The target was protein ApaG from Bordetella parapertussis: MSNRERPVKPYDLTVSVTPRYVPEQSDPSQQQYVFAYTVRITNTGSHPAQVISRHWIITDGEERVQEVRGLGVVGQQPLLAPGETFEYTSGCPLPTPIGTMRGTYHCVGENGIPFEVPIAEFLLAMPRTLH

The starting binder was an antibody Fv: VH: EVQLVQSGAEVKKPGESLKISCKGSGYTFTDYWIGWVRQMPGKGLEWMGIIDADDSGTRYSPSFQGQVTISADKSISTAYLQWSSLKASDTAMYYCARTDPSNVLALFFAYWGQGTLVTVSS VL: QSVLTQPPSVSGAPGQRVTISCTGSSSDPVLRGLVHWYQQLPGTAPKLLIYGNYKRASGVPDRFSGSKSGTSASLAITGLQSEDEADYYCQSQFFDDNIAVFGGGTKLTVL

Co-folded model of the target and the binder:
């Protein structure tokens, strides 16, 4: 049953991530593979909401797992009005040319009620040159 | 050819306000971030905060949040560090430094200002 | 600030090799990332030596090198010269945060 006037959730943030390999900060001979990831957080709800903290789960090509927890994102706790997007870019060093990241943002609505926003798993991969 | 030139030394009394400056030249000011670093007499380097010169977005070290104001005027390629009420403990050398935001892993600072000595004494 | 621990001082004779360590806590994600090194000569601004664990900044001699193992990074100086007498700082950041962290600094004395 399609509805052109679907209800908008009061508190809802959506996340998109665009990763890339950063060769100028990498050194494969030292097992140093640097990736950039650009995060876009958009308020798709009908009320203001604030990003409070983050939790990252990082897995390398040898299945070694790191977890990172911290307040804010890039030193900020953005308060997003409906339709507003916050964008930032950061880096992730890996000891392998491939890995993944996934996680969660912990947020609060203007009503003070906490909610979580998943960050879908994304691939970190060095581009291959086929010979 | 990249230069960061800071304002001259300051001698102040406790309770006075102060605004010191860092002027960038030889590059596109709005493409880079400016950080501020304190060095108390005989002590190490302390990172205070950073500003995106394009949109004036700031990040502060927790130790300096609410203690200083970092700002920029992109029309004159200048970043600022400001106190509303100086304390004797603010006596230090203050450096500005430029970092490239495309260096996604690292707020490393390839270019530094010459420093501004601030002395606060009664 | 988060702790990056450096020895307060090291010394060496001209021509010798010295190393300066930079150690984070095992729970601090900063040292799983990249470490940078600065030289501060007396009365001057800091100067970038090493970035990205290993990479020498432009104009830095080969006798300066960086390495990283686990939660510890090191700056090595070979062929020690009197002009190397300075303070040396490691620096990193919290993971995916724009907050830099400096080590406490190491005074190098050339004997």
């Amino acid at each position: 049953m399609s509805n052109r006037e679907r209800p908008v959730k009061p508190y809802d943030l959506t996340v998109s991530v665009t990763p890339r390999y950063v060769p100028e900060q990498s050194d494969p001979s030292q097992q140093q593979y640097v990736f950039a990831y650009t995060v876009r957080i958009t308020n798709t709800g009908s009320h203001p909401a604030q990003v409070i903290s983050r939790h990252w789960i990082i897995t390398d090509g040898e299945e070694r797992v790191q977890e990172v927890r911290g307040l804010g994102v890039v030193g900020q706790q953005p308060l997003l009005a409906p339709g507003e997007t916050f964008e930032y870019t950061s880096g992730c060093p890996l000891p392998t040319p491939i890995g993944t990241m996934r996680g969660t943002y912990h947020c609060v609505g203007e009503n003070g009620i906490p909610f979580e926003v998943p960050i879908a798993e994304f691939l970190l991969a060095m581009p291959r040159t086929l010979h | 050819e990249v230069q960061l030139v800071q304002s001259g030394a300051e001698v102040k009394k406790p309770g006075e306000s102060l605004k010191i400056s860092c002027k960038g030249s030889g590059y596109t000011f709005t493409d880079y971030w400016i950080g501020w670093v304190r060095q108390m007499p005989g002590k190490g380097l302390e990172w205070m905060g950073i500003i995106d010169a394009d949109d004036s977005g700031t990040r502060y070290s927790p130790s300096f949040q609410g203690q200083v104001t970092i700002s920029a005027d992109k029309s004159i390629s200048t970043a600022y560090l400001q106190w509303s009420s100086l304390k004797a403990s603010d006596t230090a050398m203050y450096y500005c430094a430029r970092t490239d935001p495309s260096n996604v892993l690292a707020l490393f600072f390839a270019y530094w200002g010459q420093g501004t000595l601030v002395t606060v004494s009664s | 600030q988060s702790v990056l621990t450096q020895p307060p001082s090291v010394s060496g004779a001209p021509g010798q090799r010295v190393t300066i360590s930079c150690t984070g806590s095992s729970s601090d994600p900063v040292l799983r990332g990249l470490v940078h090194w600065y030289q501060q000569l007396p009365g001057t601004a800091p100067k970038l030596l090493i970035y990205g664990n290993y990479k020498r900044a432009s104009g830095v001699p080969d006798r300066f090198s960086g390495s990283k193992s686990g939660t510890s990074a090191s700056l090595a100086i070979t062929g020690l010269q009197s002009e190397d007498e300075a303070d040396y700082y490691c620096q990193s950041q919290f993971f995916d945060d724009n907050i830099a962290v400096f080590g406490g600094g190491t005074k190098l004395t050339v004997l």

The site lay mainly on target strands, where hydrophobic W56, I58, V68 and C92 were accompanied by polar Y37, R54 and Q66. It extended to Q25 in a helix and Q30 and Q32 in a loop. Numbering is sequential along each chain; binder residues are marked heavy or light, and unmarked residues are the target's. All structures and binding changes were computational predictions, not observations.

Round 1 made four light swaps: P to S at position 29, L to R at 31, R to L at 32 and N to P at 98. In the prediction, this binder probably engaged the target less tightly than the starting design, which remained the template, or best design so far. Light L32 settled against I58, Q66 and V68, but heavy V104 left S90 and G91, perhaps offsetting that gain.

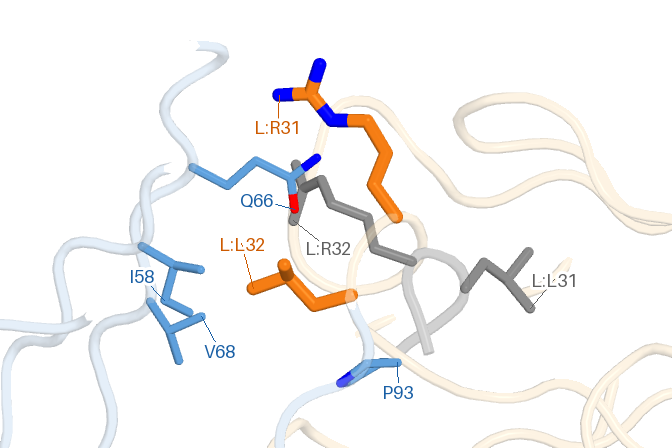
Light R to L at 32 and L to R at 31 near I58, Q66 and V68, with old side chains gray, new ones orange and target residues blue. Here and below, any dashes link polar atoms that lie close in one sampled model; only those that persist from model to model count as bonds in the text.

Round 2 swapped heavy T to G at position 99 and N to P at 103, plus light G to S at 33 and Y to N at 54. The predicted hold loosened greatly, and the template stayed. Heavy N103 had hydrogen-bonded to Q25, and light Y54 had rested against Q30 and Q32. The variant could not be placed reliably, leaving the cause unresolved.

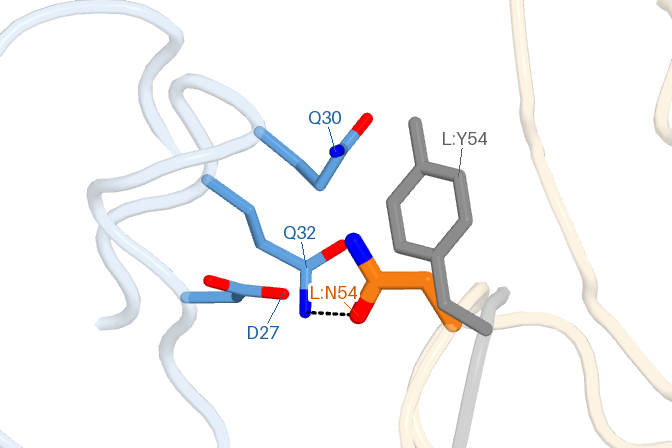
Light Y to N at 54, with D27, Q30 and Q32.

Round 3 swapped light R to Y at position 32, L to F at 34, F to N at 94 and F to H at 95. Predicted affinity was gained, and this became the template. In CDR-L1, light R32 had only grazed the target, whereas the tyrosine lay against I58, L94 and P95 and hydrogen-bonded to D60 and the R64 backbone. A ring with a polar tip plausibly suited that mixed surface. Light F34 met V34, G91 and P93, light N94 reached V68, and light H95 traded W56 for Y37, so no swap could take sole credit.

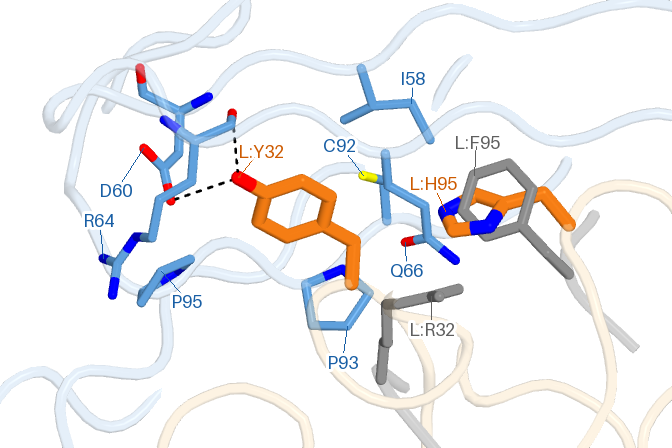
Light F to H at 95 and R to Y at 32, with I58, D60, R64 and C92.

Round 4 reversed two light swaps, with F to L at position 34 and H to F at 95. Modelled binding was impaired, so the template stood. The smaller light L34 kept V34 but lost G91 and P93, while light F95 exchanged Y37 for W56 and M101, and the binder shifted. At least one of light F34 and H95 therefore seemed useful.

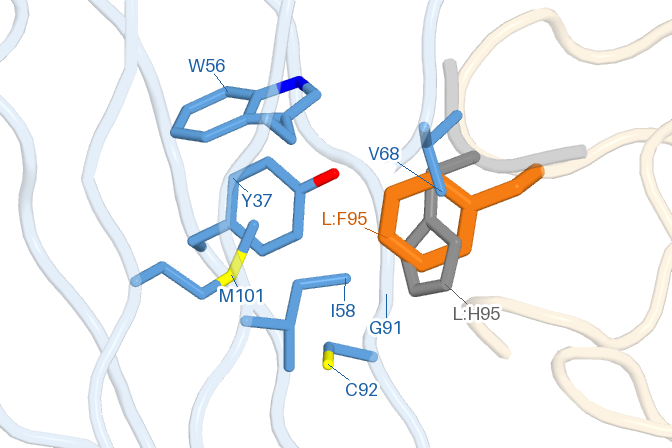
Light H to F at 95, with Y37, W56, I58 and M101.

Round 5 swapped light Y to N at position 32, G to V at 33, N to L at 94 and H to Y at 95. The set was highly detrimental to predicted binding and was dropped. No trustworthy bound structure emerged, although removing the broadly engaged light Y32 ring may have contributed.

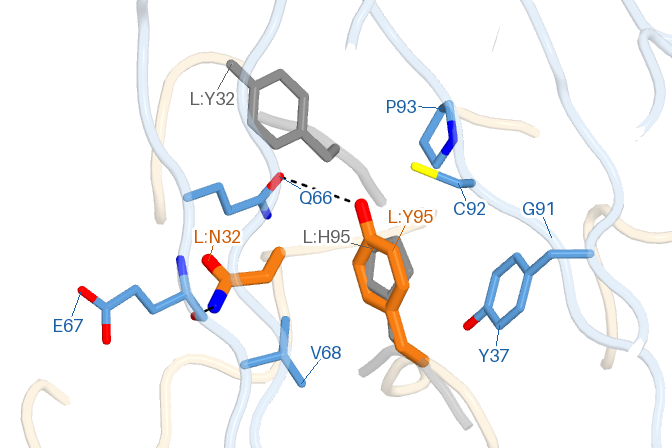
Light H to Y at 95 and Y to N at 32, with Y37, Q66, V68 and C92.

Round 6 swapped heavy N to P at position 103 and light Y to F at 54. The model made this a tighter partner, and it became the template. In CDR-H3, heavy N103 had brushed Q25, whereas the proline skimmed T89, S90 and G91. Light F54 kept Q32 but, lacking a hydroxyl, lost hydrogen bonds to the Q25 and S26 backbones. These contacts did not explain the gain; proline may have stiffened its loop favorably.

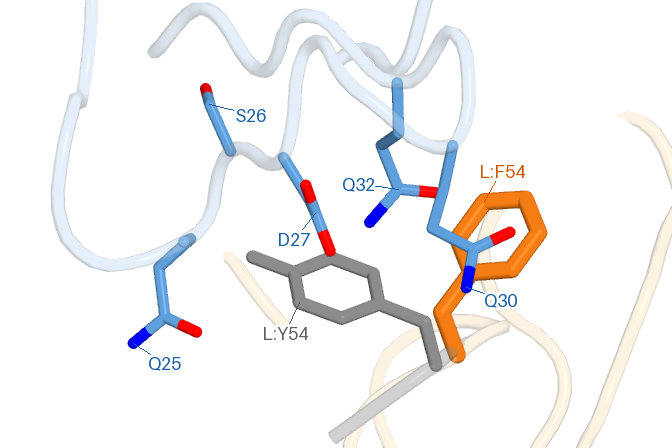
Light Y to F at 54, with Q25, S26 and Q32.

Round 7 swapped heavy D to E at position 100 and light P to N at 29. This binder was predicted to engage less tightly than the template and was set aside. Heavy position 100 had no lasting contact either way, and light position 29 lost only a faint touch on E67. Light Y32 left E67 and V68, suggesting an indirect effect through loop shape.

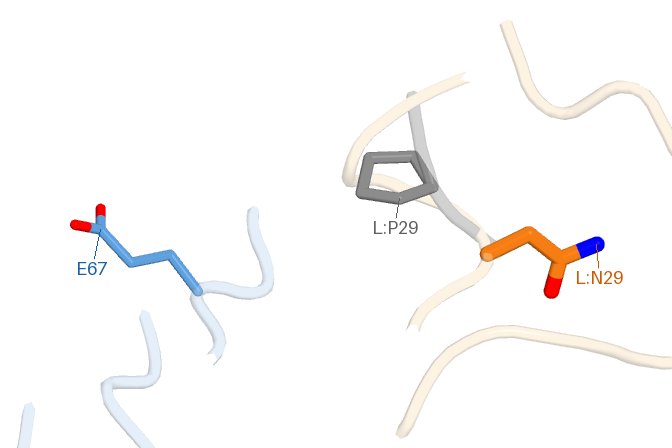
Light P to N at 29, with E67.

Round 8 swapped light Y to F at position 32 and H to F at 95. The computed hold was essentially unchanged, and the template was kept. Light F32 lay along I58, Q66, L94 and P95 without any hydroxyl, while light F95 preserved the histidine's contacts with R54, I58, V68 and C92. Ring packing seemed sufficient here, which pointed tentatively to losing light F34 as the cost in round 4.

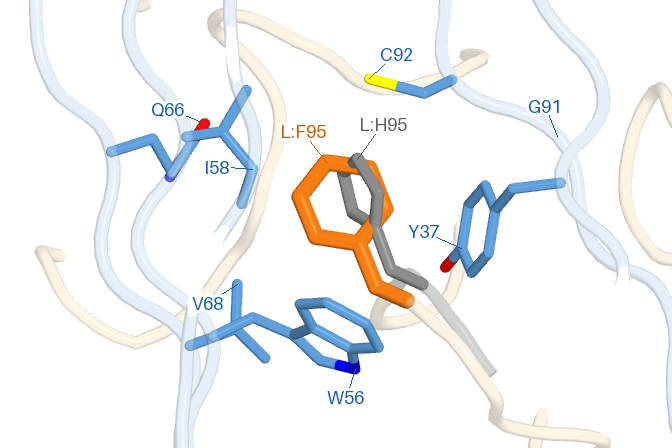
Light H to F at 95, with I58, V68 and C92.

Round 9 swapped heavy R to S at position 59 and light H to I at 95. Predicted affinity was lost, and neither swap was kept. The short serine gave up the arginine's hydrogen bond to the G75 backbone and its contact with Q76. The branched isoleucine retained V68 but missed I58 and C92. Either loss could have mattered.

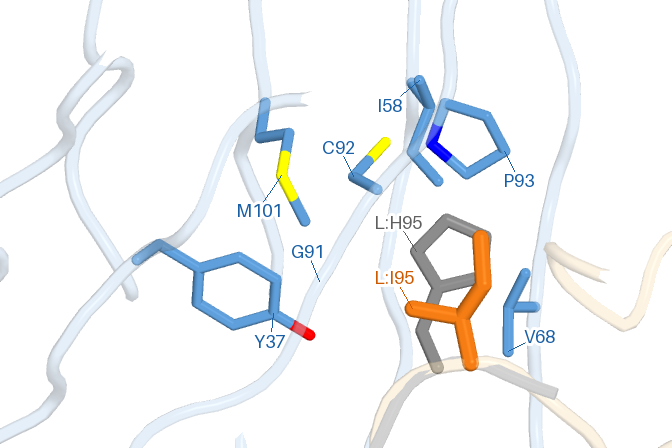
Light H to I at 95, with I58, V68 and C92.

Round 10 swapped heavy P to N at position 101, plus light P to N at 29, G to L at 33 and N to V at 98. Modelled binding was severely impaired, leaving the template in place. Light L33 reached G91, C92 and P93, but light V98 only grazed V74, where the asparagine had rested, and light Y32 lost Q66 and E67. Removing two prolines may also have slackened the loops.

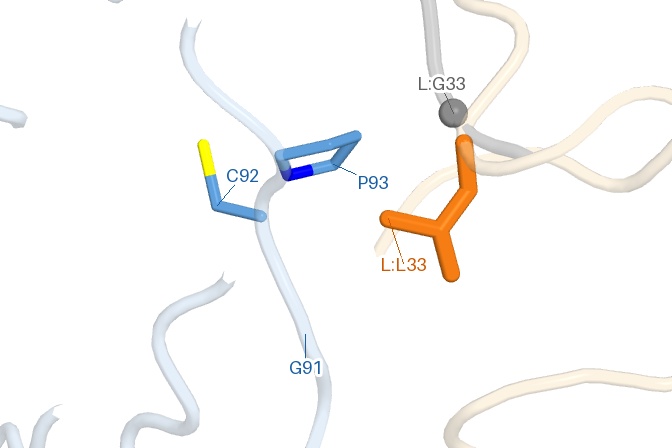
Light G to L at 33, with G91, C92 and P93.

Round 11 swapped light D to Y at position 28 and G to L at 33. The pair was beneficial to predicted binding and entered the template. Direct contacts gave no explanation: light position 28 still had no steady partner, and light L33, like the glycine, merely brushed P93. The loop may have resettled, since light P29 gained Q66 and V68 while light Y32 traded E67 and V68 for I58.

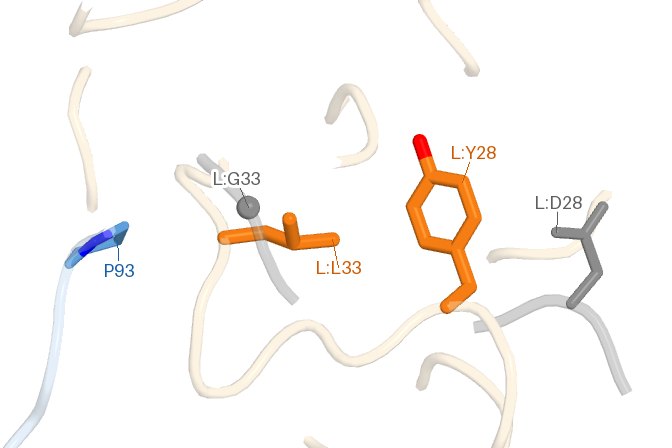
Light G to L at 33 and D to Y at 28, with P93.

Round 12 swapped heavy P to Y at position 103 and light L to K at 31. The target was expected to find this a looser partner, so the template remained. Heavy P103 had touched T89 and shared a backbone hydrogen bond with G91; the tyrosine met Q25 instead. Light K31 lost the leucine's contact with P95 and brought a positive charge near R64, probably causing repulsion.

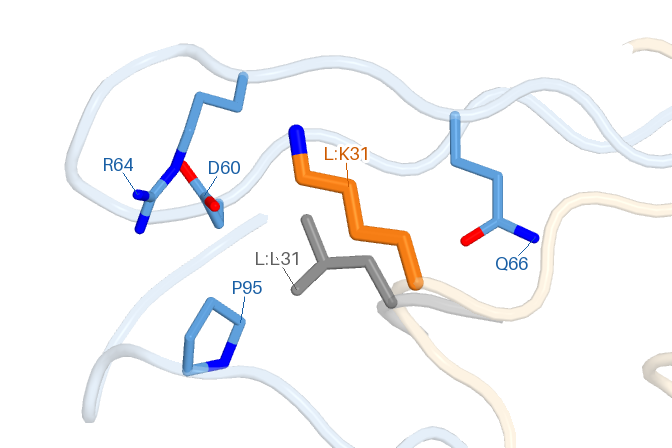
Light L to K at 31, with R64 and P95.

Round 13 swapped light F to N at position 54 and D to F at 96. The resulting binder engaged far less tightly in the model and was discarded. In CDR-L3, light D96 had hydrogen-bonded to Y37, W56, Y88 and S90. Phenylalanine found hydrophobic neighbors, including I58 and V68, as the binder shifted, but could not replace those side-chain bonds. Light N54 also lost nearly all the ring's contact with Q30 and Q32, so both swaps plausibly hurt.

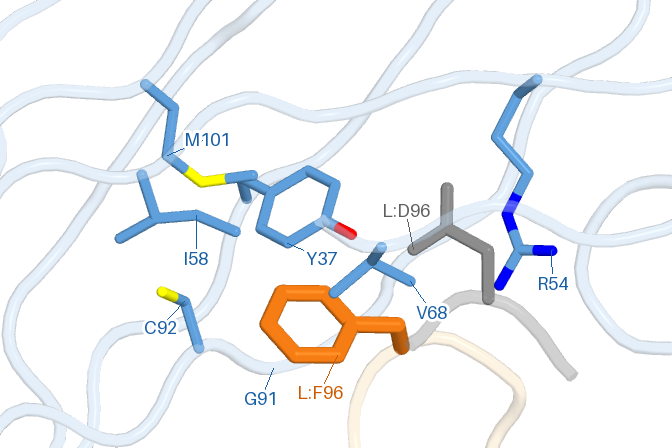
Light D to F at 96, with Y37, R54, I58 and V68.

Round 14 swapped light P to D at position 29 and F to Y at 54. The predicted hold loosened sharply, and the template stood. Light D29 formed a salt bridge with R69, and light Y54 hydrogen-bonded to the backbone from Q25 to D27. However, the proline's packing on Q66 and V68 vanished and light Y32 lost I58 and D60, apparently outweighing the new polar bonds.

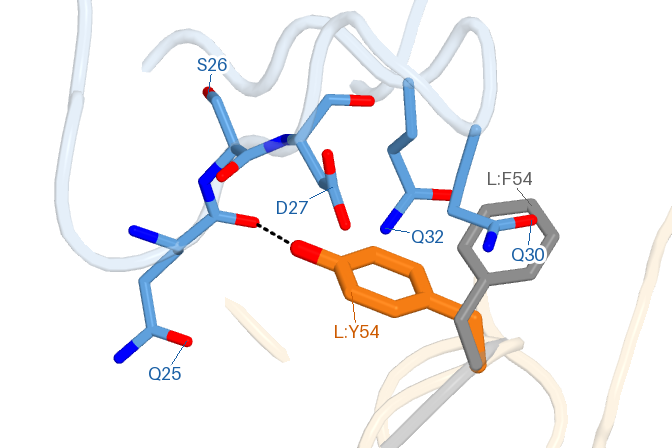
Light F to Y at 54, with Q25, S26, D27 and Q32.

The best design came from round 11 and was predicted to bind far better than the start: VH: EVQLVQSGAEVKKPGESLKISCKGSGYTFTDYWIGWVRQMPGKGLEWMGIIDADDSGTRYSPSFQGQVTISADKSISTAYLQWSSLKASDTAMYYCARTDPSPVLALFFAYWGQGTLVTVSS VL: QSVLTQPPSVSGAPGQRVTISCTGSSSYPVLYLFVHWYQQLPGTAPKLLIYGNFKRASGVPDRFSGSKSGTSASLAITGLQSEDEADYYCQSQNHDDNIAVFGGGTKLTVL

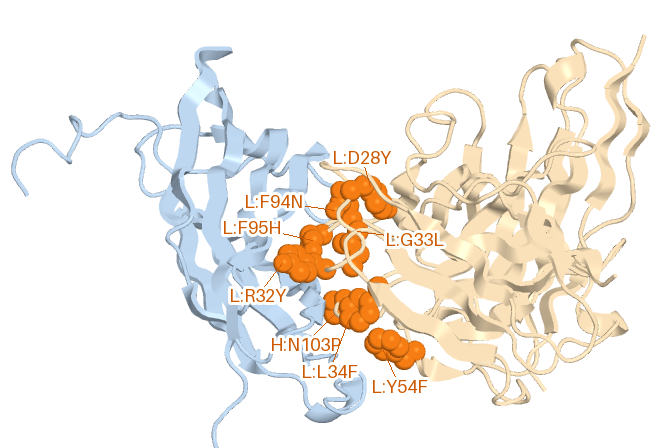
The final complex, with the target pale blue, the binder pale orange and side chains differing from the start as orange spheres.

Overall, the predictions favored an interface carried mainly by the light chain, although grouped swaps left individual preferences as inferences. They favored aspartate at light 96 among the donors Y37, W56, Y88 and S90, with light D97 pairing with R54. Rings suited four light positions: Y or F at 32 against I58, L94 and P95; F at 34 against V34 and P93; F at 54 against Q30 and Q32; and H or F at 95 against I58, V68 and C92. Heavy R59 beside G75, heavy P103 beside G91, and light P29 with the light Y28 and L33 pair appeared to support this arrangement.

The predictions disfavored designs that put a positive charge near R64, removed the ring at light 32, 34, 54 or 95, replaced light P29 or D96, or gained polar bonds at the expense of established packing.